# Substitutions in an antibody Fv modelled against a bacterial transcriptional regulator

Target, a transcriptional regulator from Pseudomonadota: MAKSDELLNVFAKAVRAGGGVHSATELAFMLGVPCSPAFRKFLVDSVKKGLLRRVAKGFYESMITPPEPETAIYKIIKKLRSGVLSYISLESQLSYTGDISQIVMDRITVVTKGRSGCFDTPYGVIEFTHTKRSVDQIAPNLYYDPDIKMYRAFKEQAVADLKHCRRNLHMLES

Starting antibody Fv: VH: QVQLVQSGAEVKKPGASVKVSCKASGYNFLGYAINWVRQAPGQGLEWMGEINPLNSKTYYDEKFQGRVTMTRDTSISTAYMELSRLRSDDTAVYYCARRHFLLRSLRIYWGQGTTVTVSS VL: DIQMTQSPSFLSASVGDRVTITCRASQSIGNFLAWYQQKPEKAPKRLIYKTSYLDSGVPSRFSGSGSGTEFTLTISSLQPEDFATYYCQQTPKILYTFGQGTKLEIK

Modelled complex:
Amino acid sequence: MAKSDELLNVFAKAVRAGGGVHSATELAFMLGVPCSPAFRKFLVDSVKKGLLRRVAKGFYESMITPPEPETAIYKIIKKLRSGVLSYISLESQLSYTGDISQIVMDRITVVTKGRSGCFDTPYGVIEFTHTKRSVDQIAPNLYYDPDIKMYRAFKEQAVADLKHCRRNLHMLES
Amino acid sequence: QVQLVQSGAEVKKPGASVKVSCKASGYNFLGYAINWVRQAPGQGLEWMGEINPLNSKTYYDEKFQGRVTMTRDTSISTAYMELSRLRSDDTAVYYCARRHFLLRSLRIYWGQGTTVTVSS
Amino acid sequence: DIQMTQSPSFLSASVGDRVTITCRASQSIGNFLAWYQQKPEKAPKRLIYKTSYLDSGVPSRFSGSGSGTEFTLTISSLQPEDFATYYCQQTPKILYTFGQGTKLEIK
């Protein structure tokens, strides 16, 4: 069983490398131990002790060396939909570009090839909306944001995503 | 390190204008809103308005509509608040503050404040 | 415009006391209420966002509760550094108005 000092050291190194949000499986690998029921209990106990925080279902951060708060939510998004296309779109993207005038909510709206769902995190709410459109149809209408290390929709794609989902069209500025 | 540094104190006569600057550093200036808040001597905080530095979109409190102009210069990461037709009751400390457009969890950073005194 | 009203406007208390400050909104703001602390000659510092979430570095003796139109800030055991003026602010809807403030003084 891994010791708390080793766990916290692993998080500290990961944060220095620009990470700091990890699943139980990932933590077990980084510590060189099996991801057993005992290890998962160790993580739950570490949360109870205030050493870790659960930031989303199955994902943890260190309370001692937490990730940079301004980018943490984007790290969580990428972990929740690892291995599939996800991009910031809809109300969050249009608010970012100033194309809607009203702050809708304390959340980030993401279009994904993965499953739809909402996740409440300490950094805000993440809302995933599944798209059936192909990556080939979408990819030309995205750009990469190096500050958050995620794709974002250009305005036209973000508006098209709103129309496709039939949501909040009344908030668009002409 | 996020930092907001405001211009120095100003003394103005009634009817004049004042322009306060707020120079941002340590973060992506275009990624966060700049809010302006003032506080008259012995009084509470008064929200004046907000500017989106990406596109210059502004929102002003009704009390200041027609007298306040918020601008920015992205080349020097600086926001400005100009208040015209000054009155004695505009004497206050004026603050700029950085906040995220959507996420409430993100820390708000404040400038040091700029004292504006309006007197005959 | 959403108007924010605080009570009391002035509060005298001793170190170690439990104090409660109330904020009322003129219409429902859900849970989008922030609390600020301001010491003389300094910029405000946000303590709490979304009613009950502590900002980084804020001591656990501070807590917030409420919803809709009624909100409270509680300091469970007052410390010397807590004597300040406290403001609430509504944040769900632009024009982010403040309450008039509550000055907390040492008895």

The site on the target combines helical residues (I73, Y74, S92, S95, Y96, T97), strand residues (R107, I108, G124) and loops that include E68 to E70, I103 to D106, Y123 and D147. Target residues carry no prefix, while H: and L: mark the antibody's heavy and light chains. Numbering is sequential along each chain rather than by an antibody scheme. All structures and effects on binding are computed, not measured, and may be mistaken.

## 1. L:F32->Y

This substitution adds a hydroxyl to an aromatic ring in CDR-L1. The starting design has no reliably modelled binding position, so none of its residues can be assigned contacts. Predicted affinity is about the same, and phenylalanine stays. The mutant's placement is also uncertain.

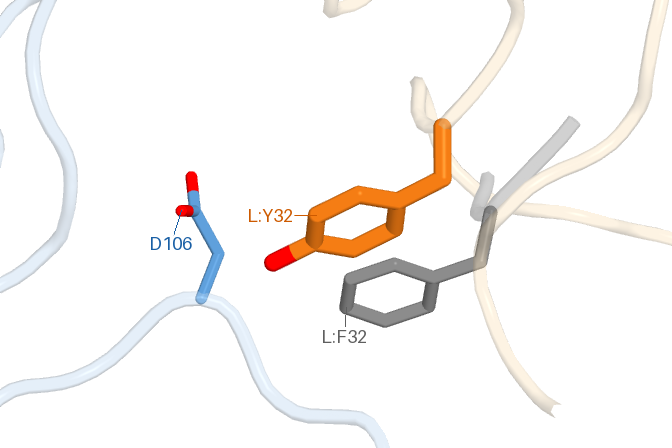
L:F32->Y beside target D106, with the old side chain gray, the new one orange and target residues blue. Dashes in these pictures mark polar contacts in a single prediction; the description keeps to bonds found in a majority of the models.

## 2. H:H100->F

A polar CDR-H3 histidine, its partners unknown, becomes a nonpolar phenylalanine. The mutant has lower predicted affinity than the starting design. Neither docks convincingly, so contacts cannot explain the drop.

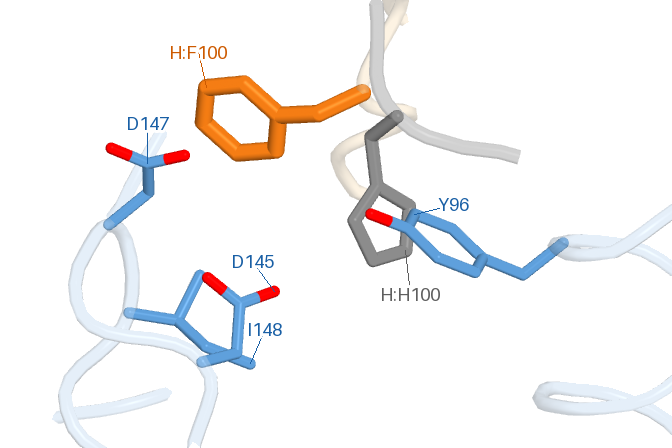
H:H100->F with target Y96, D145, D147 and I148, the old binder superposed on the new pose.

## 3. H:Y32->R

In CDR-H1, a flexible, positively charged arginine replaces a tyrosine with no established contacts. Predicted affinity is lower, and tyrosine is retained. The ring may be useful here, but the model is too uncertain to show how.

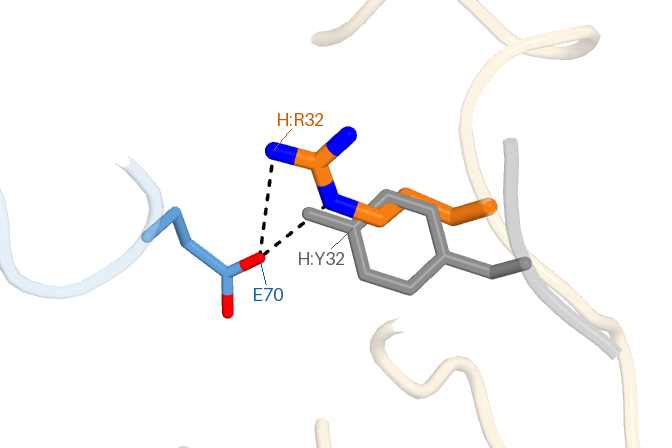
H:Y32->R beside target E70.

## 4. H:R98->P/H:S105->D

Two CDR-H3 residues with undetermined contacts change together, removing a positive charge, restricting the backbone and adding an acid. The pair lowers predicted affinity and is dropped. No dependable interface emerges, and the effects of the two substitutions cannot be separated.

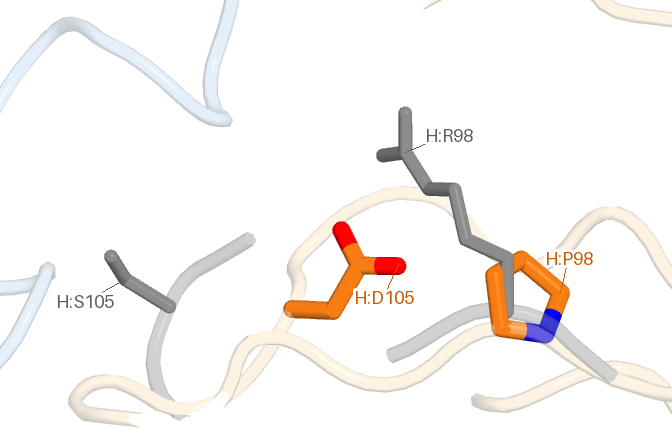
H:R98->P/H:S105->D, the old binder superposed on the new pose, with no target residue near enough to draw.

## 5. H:N55->D

A neutral amide in CDR-H2, again without assignable partners, becomes a carboxylate of similar shape. Predicted affinity falls below that of the starting design. The added charge or the lost hydrogen-bond donor could be responsible, though there is no trustworthy pose to support either idea.

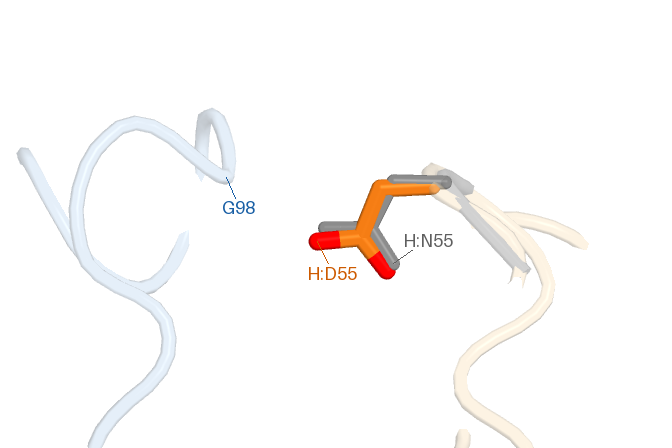
H:N55->D near target G98, the old binder superposed on the new pose.

## 6. H:R99->N

This mutant shortens and neutralizes a CDR-H3 arginine whose contacts are unresolved. Its predicted affinity is lower, leaving the starting sequence as the best design so far. The uncertain complex offers no structural explanation.

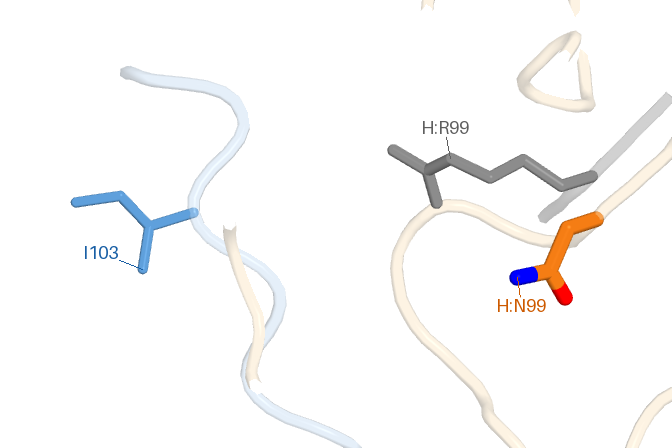
H:R99->N near target I103.

## 7. H:L102->I

A CDR-H3 leucine with no defined partners is exchanged for its isomer, moving the side-chain branch closer to the backbone. Predicted affinity is higher, and the substitution is carried forward.

The complex is now defined well enough to read. H:I102 rests against D106 and R107, and its backbone forms a hydrogen bond with that of D106. Beta-branched residues favor extended conformations, so isoleucine may shape the loop for this pairing.

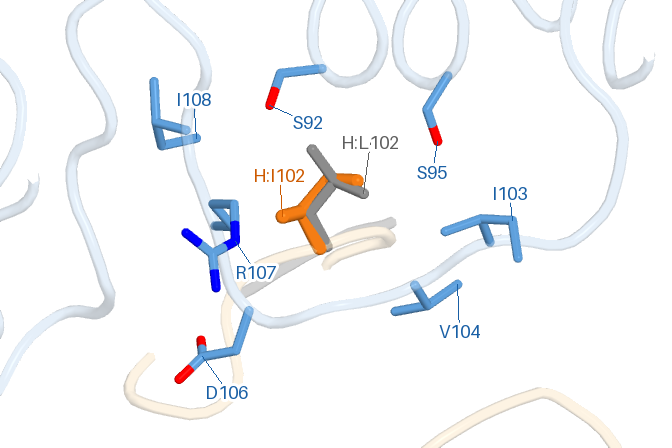
H:L102->I among target S92, S95, I103, V104, D106, R107 and I108.

## 8. H:I102->R

Arginine replaces the isoleucine that lies against D106 and R107 and pairs with the D106 backbone. Predicted affinity is much lower than for the best design so far, and isoleucine stays. The antibody is no longer reliably placed. Together with the leucine result, this suggests that the position suits a compact, beta-branched hydrophobic residue, despite the acid nearby.

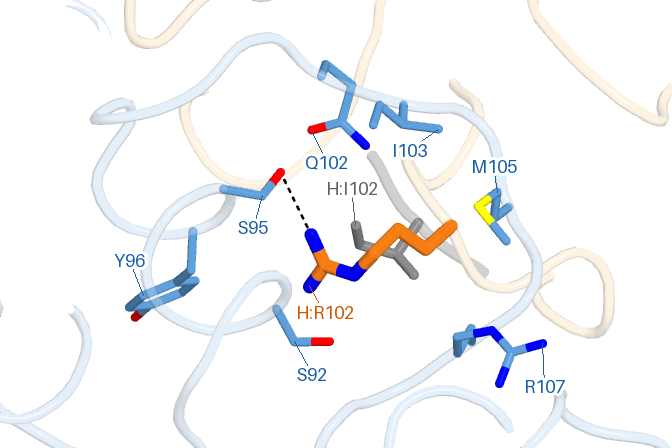
H:I102->R among target S92, S95, Y96, Q102, I103, M105 and R107.

## 9. H:Y59->G

H:Y59 in CDR-H2 only grazes S101, and glycine removes its side chain entirely. The result is lower predicted affinity and an uncertain pose. So slight a contact hardly explains this; the tyrosine may instead support the antibody's own structure.

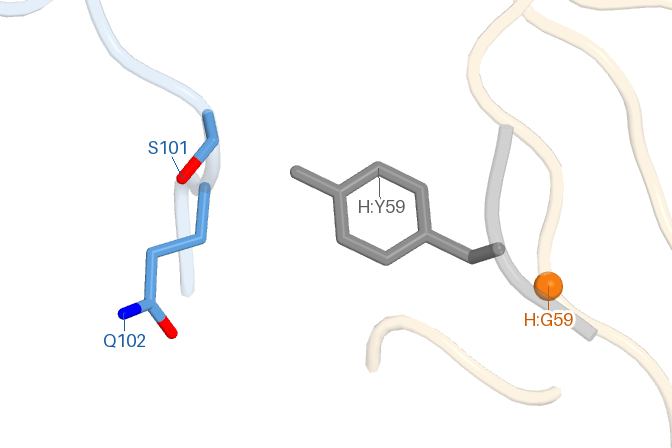
H:Y59->G beside target S101 and Q102.

## 10. H:L106->Y

H:L106 in CDR-H3 sits against P69 and E70 and here becomes a bulkier aromatic residue. Predicted affinity is lower, so the substitution is not kept. Tyrosine's contacts cannot be determined, but crowding against this target loop is a plausible cause.

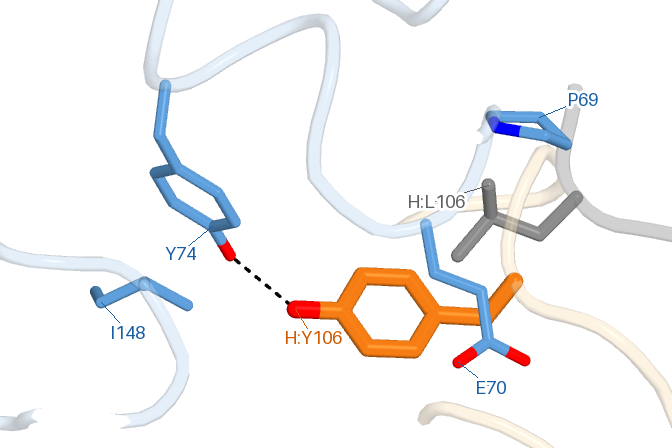
H:L106->Y with target P69, E70, Y74 and I148.

## 11. H:L103->M

The CDR-H3 leucine that nestles against I73 and I108 becomes an unbranched methionine. Predicted affinity is far lower, and leucine is retained. The mutant has no settled binding position. Hydrophobicity alone seems insufficient, and the two target isoleucines may require leucine's branched shape.

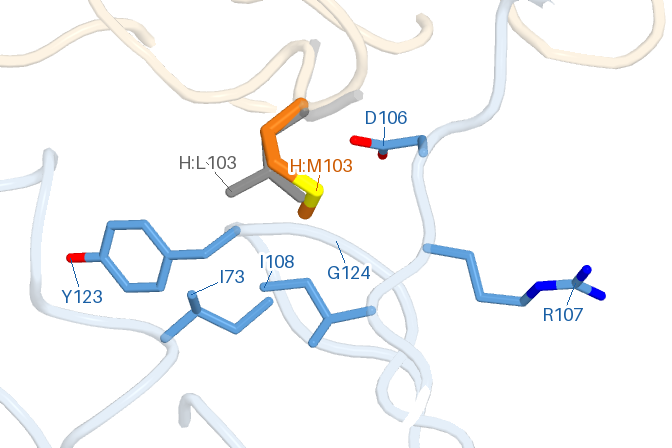
H:L103->M among target I73, D106, R107, I108, Y123 and G124.

## 12. H:R98->N

At the base of CDR-H3, H:R98 forms a salt bridge with E70. Replacing it with asparagine sharply lowers predicted affinity, and the best design so far is unchanged. The pose becomes unreliable, probably because a short, neutral amide supplies neither the reach nor the charge to hold E70.

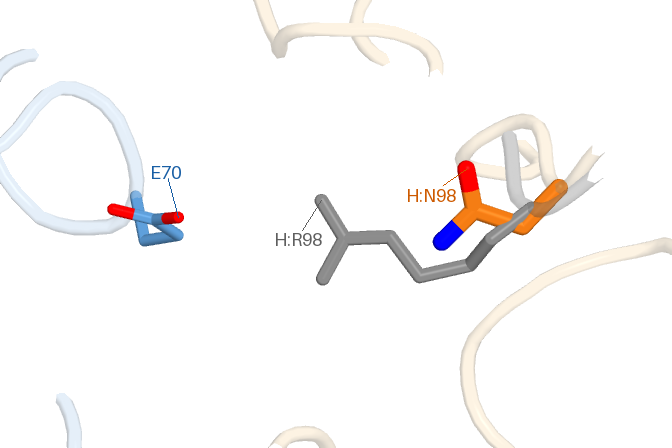
H:R98->N beside target E70.

## 13. H:F101->R/H:R104->P

Both positions lie in CDR-H3. H:F101 makes only glancing contact with S95 and V104, while H:R104 leans on D106 and hydrogen-bonds to it through its own backbone. The double mutant has much higher predicted affinity and becomes the best design so far.

H:R101 hydrogen-bonds to the backbone of S95 and Y96 and lies along Y96. H:P104 still touches D106 but loses the hydrogen bond, as expected for a residue without a backbone NH. Nearby, H:L103 gains contact with D106, and H:I102 gives up its packing against D106 and R107. Arginine may anchor the loop while proline stiffens it, but neither is tested alone, so the gain belongs to the pair.

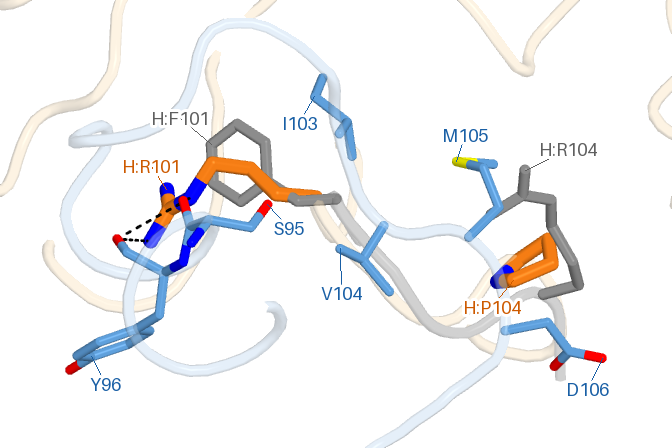
H:F101->R/H:R104->P with target S95, Y96, I103, V104, M105 and D106.

## 14. H:L106->A

The leucine against P69 and E70 is trimmed to a methyl side chain. Predicted affinity is higher, and alanine is carried forward.

H:A106 touches only E70, but neighboring H:R107 gains a salt bridge with E68, packing against P69 and a hydrogen bond from its backbone to E70. The H:Y32 hydrogen bond to E70 and the H:L103 contact with D106 are lost. A small residue probably lets H:R107 approach the acidic loop, which fits the predicted order of alanine above leucine above tyrosine.

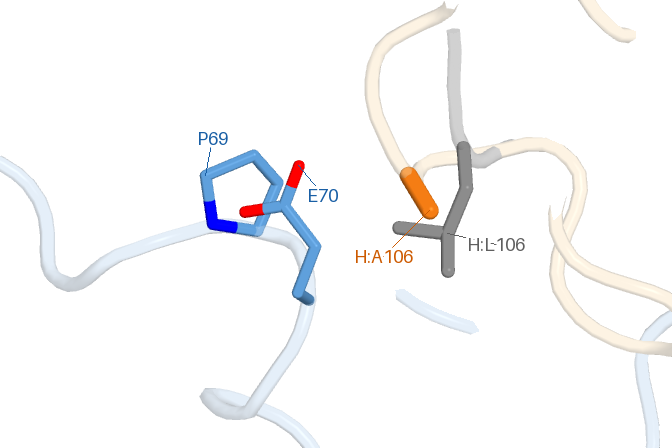
H:L106->A beside target P69 and E70.

## 15. H:N28->K/H:R98->N

H:N28 in CDR-H1 touches and hydrogen-bonds to D147, and H:R98 pairs with the charge of E70. With lysine and asparagine in their places, predicted affinity is lower, and neither is kept.

H:K28 forms a salt bridge with D147, whereas H:N98 has no consistent target contact. Elsewhere, H:S105 and L:Y49 gain hydrogen bonds to the backbones of P69 and P122, respectively, and L:K50 gains a salt bridge with D120. The contacts of H:Y32 with E70, H:N55 with the T97 backbone and H:P104 with M105 disappear. Losing H:R98 is the likely cause, since that substitution alone is unfavorable in mutant 12; the lysine's own effect is unknown.

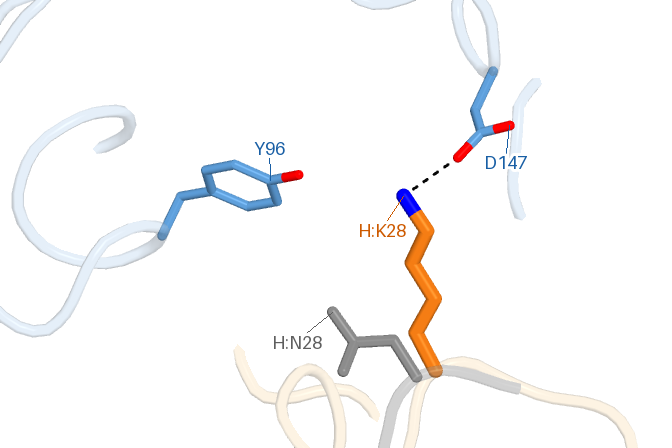
H:N28->K with target Y96 and D147, the old binder superposed on the new pose.

## The resulting design and what the target favors

The best design overall is mutant 14, which carries H:F101->R/H:L102->I/H:R104->P/H:L106->A. Its predicted affinity is much higher than that of the starting design, and its interface is modelled with confidence.

Final sequence: VH: QVQLVQSGAEVKKPGASVKVSCKASGYNFLGYAINWVRQAPGQGLEWMGEINPLNSKTYYDEKFQGRVTMTRDTSISTAYMELSRLRSDDTAVYYCARRHRILPSARIYWGQGTTVTVSS VL: DIQMTQSPSFLSASVGDRVTITCRASQSIGNFLAWYQQKPEKAPKRLIYKTSYLDSGVPSRFSGSGSGTEFTLTISSLQPEDFATYYCQQTPKILYTFGQGTKLEIK

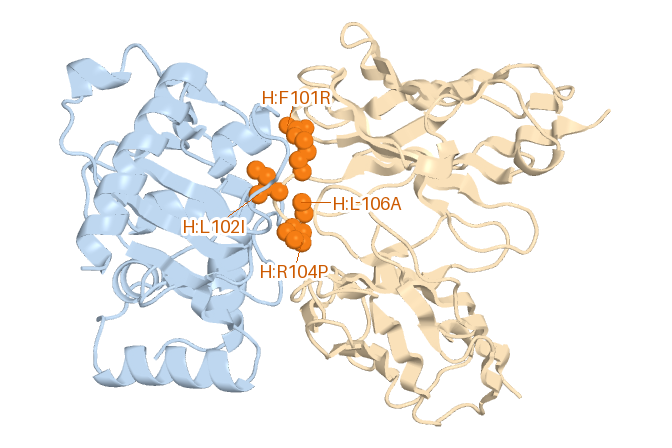
The whole final complex, with the target pale blue, the binder pale orange and side chains that differ from the start as orange spheres.

The predictions favor an interface carried by CDR-H3, with precisely shaped hydrophobic residues at its center. H:I102 contacts S92 and Y96 while pairing with the D106 backbone, and H:L103 fits against I73, Y74 and I108. Flanking them, H:R101 and H:P104 are favored as a pair, the arginine bonding to the Y96 backbone and the proline resting on M105 and D106.

Around this center, the models favor basic side chains facing the target's acids: H:R98 at E70, H:R107 at E68 and E70, and L:K50 at D106. A small residue such as H:A106 appears to give H:R107 access. H:N28, H:Y32, H:L54, H:N55, H:S105 and L:F32 supply further contacts.

For predicted affinity, the changes most worth avoiding are loss of the H:R98 salt bridge, a long charged residue in place of H:I102, and even the conservative exchange of H:L103 for methionine. Bulk in place of H:A106 and removal of the H:Y59 side chain are also disfavored.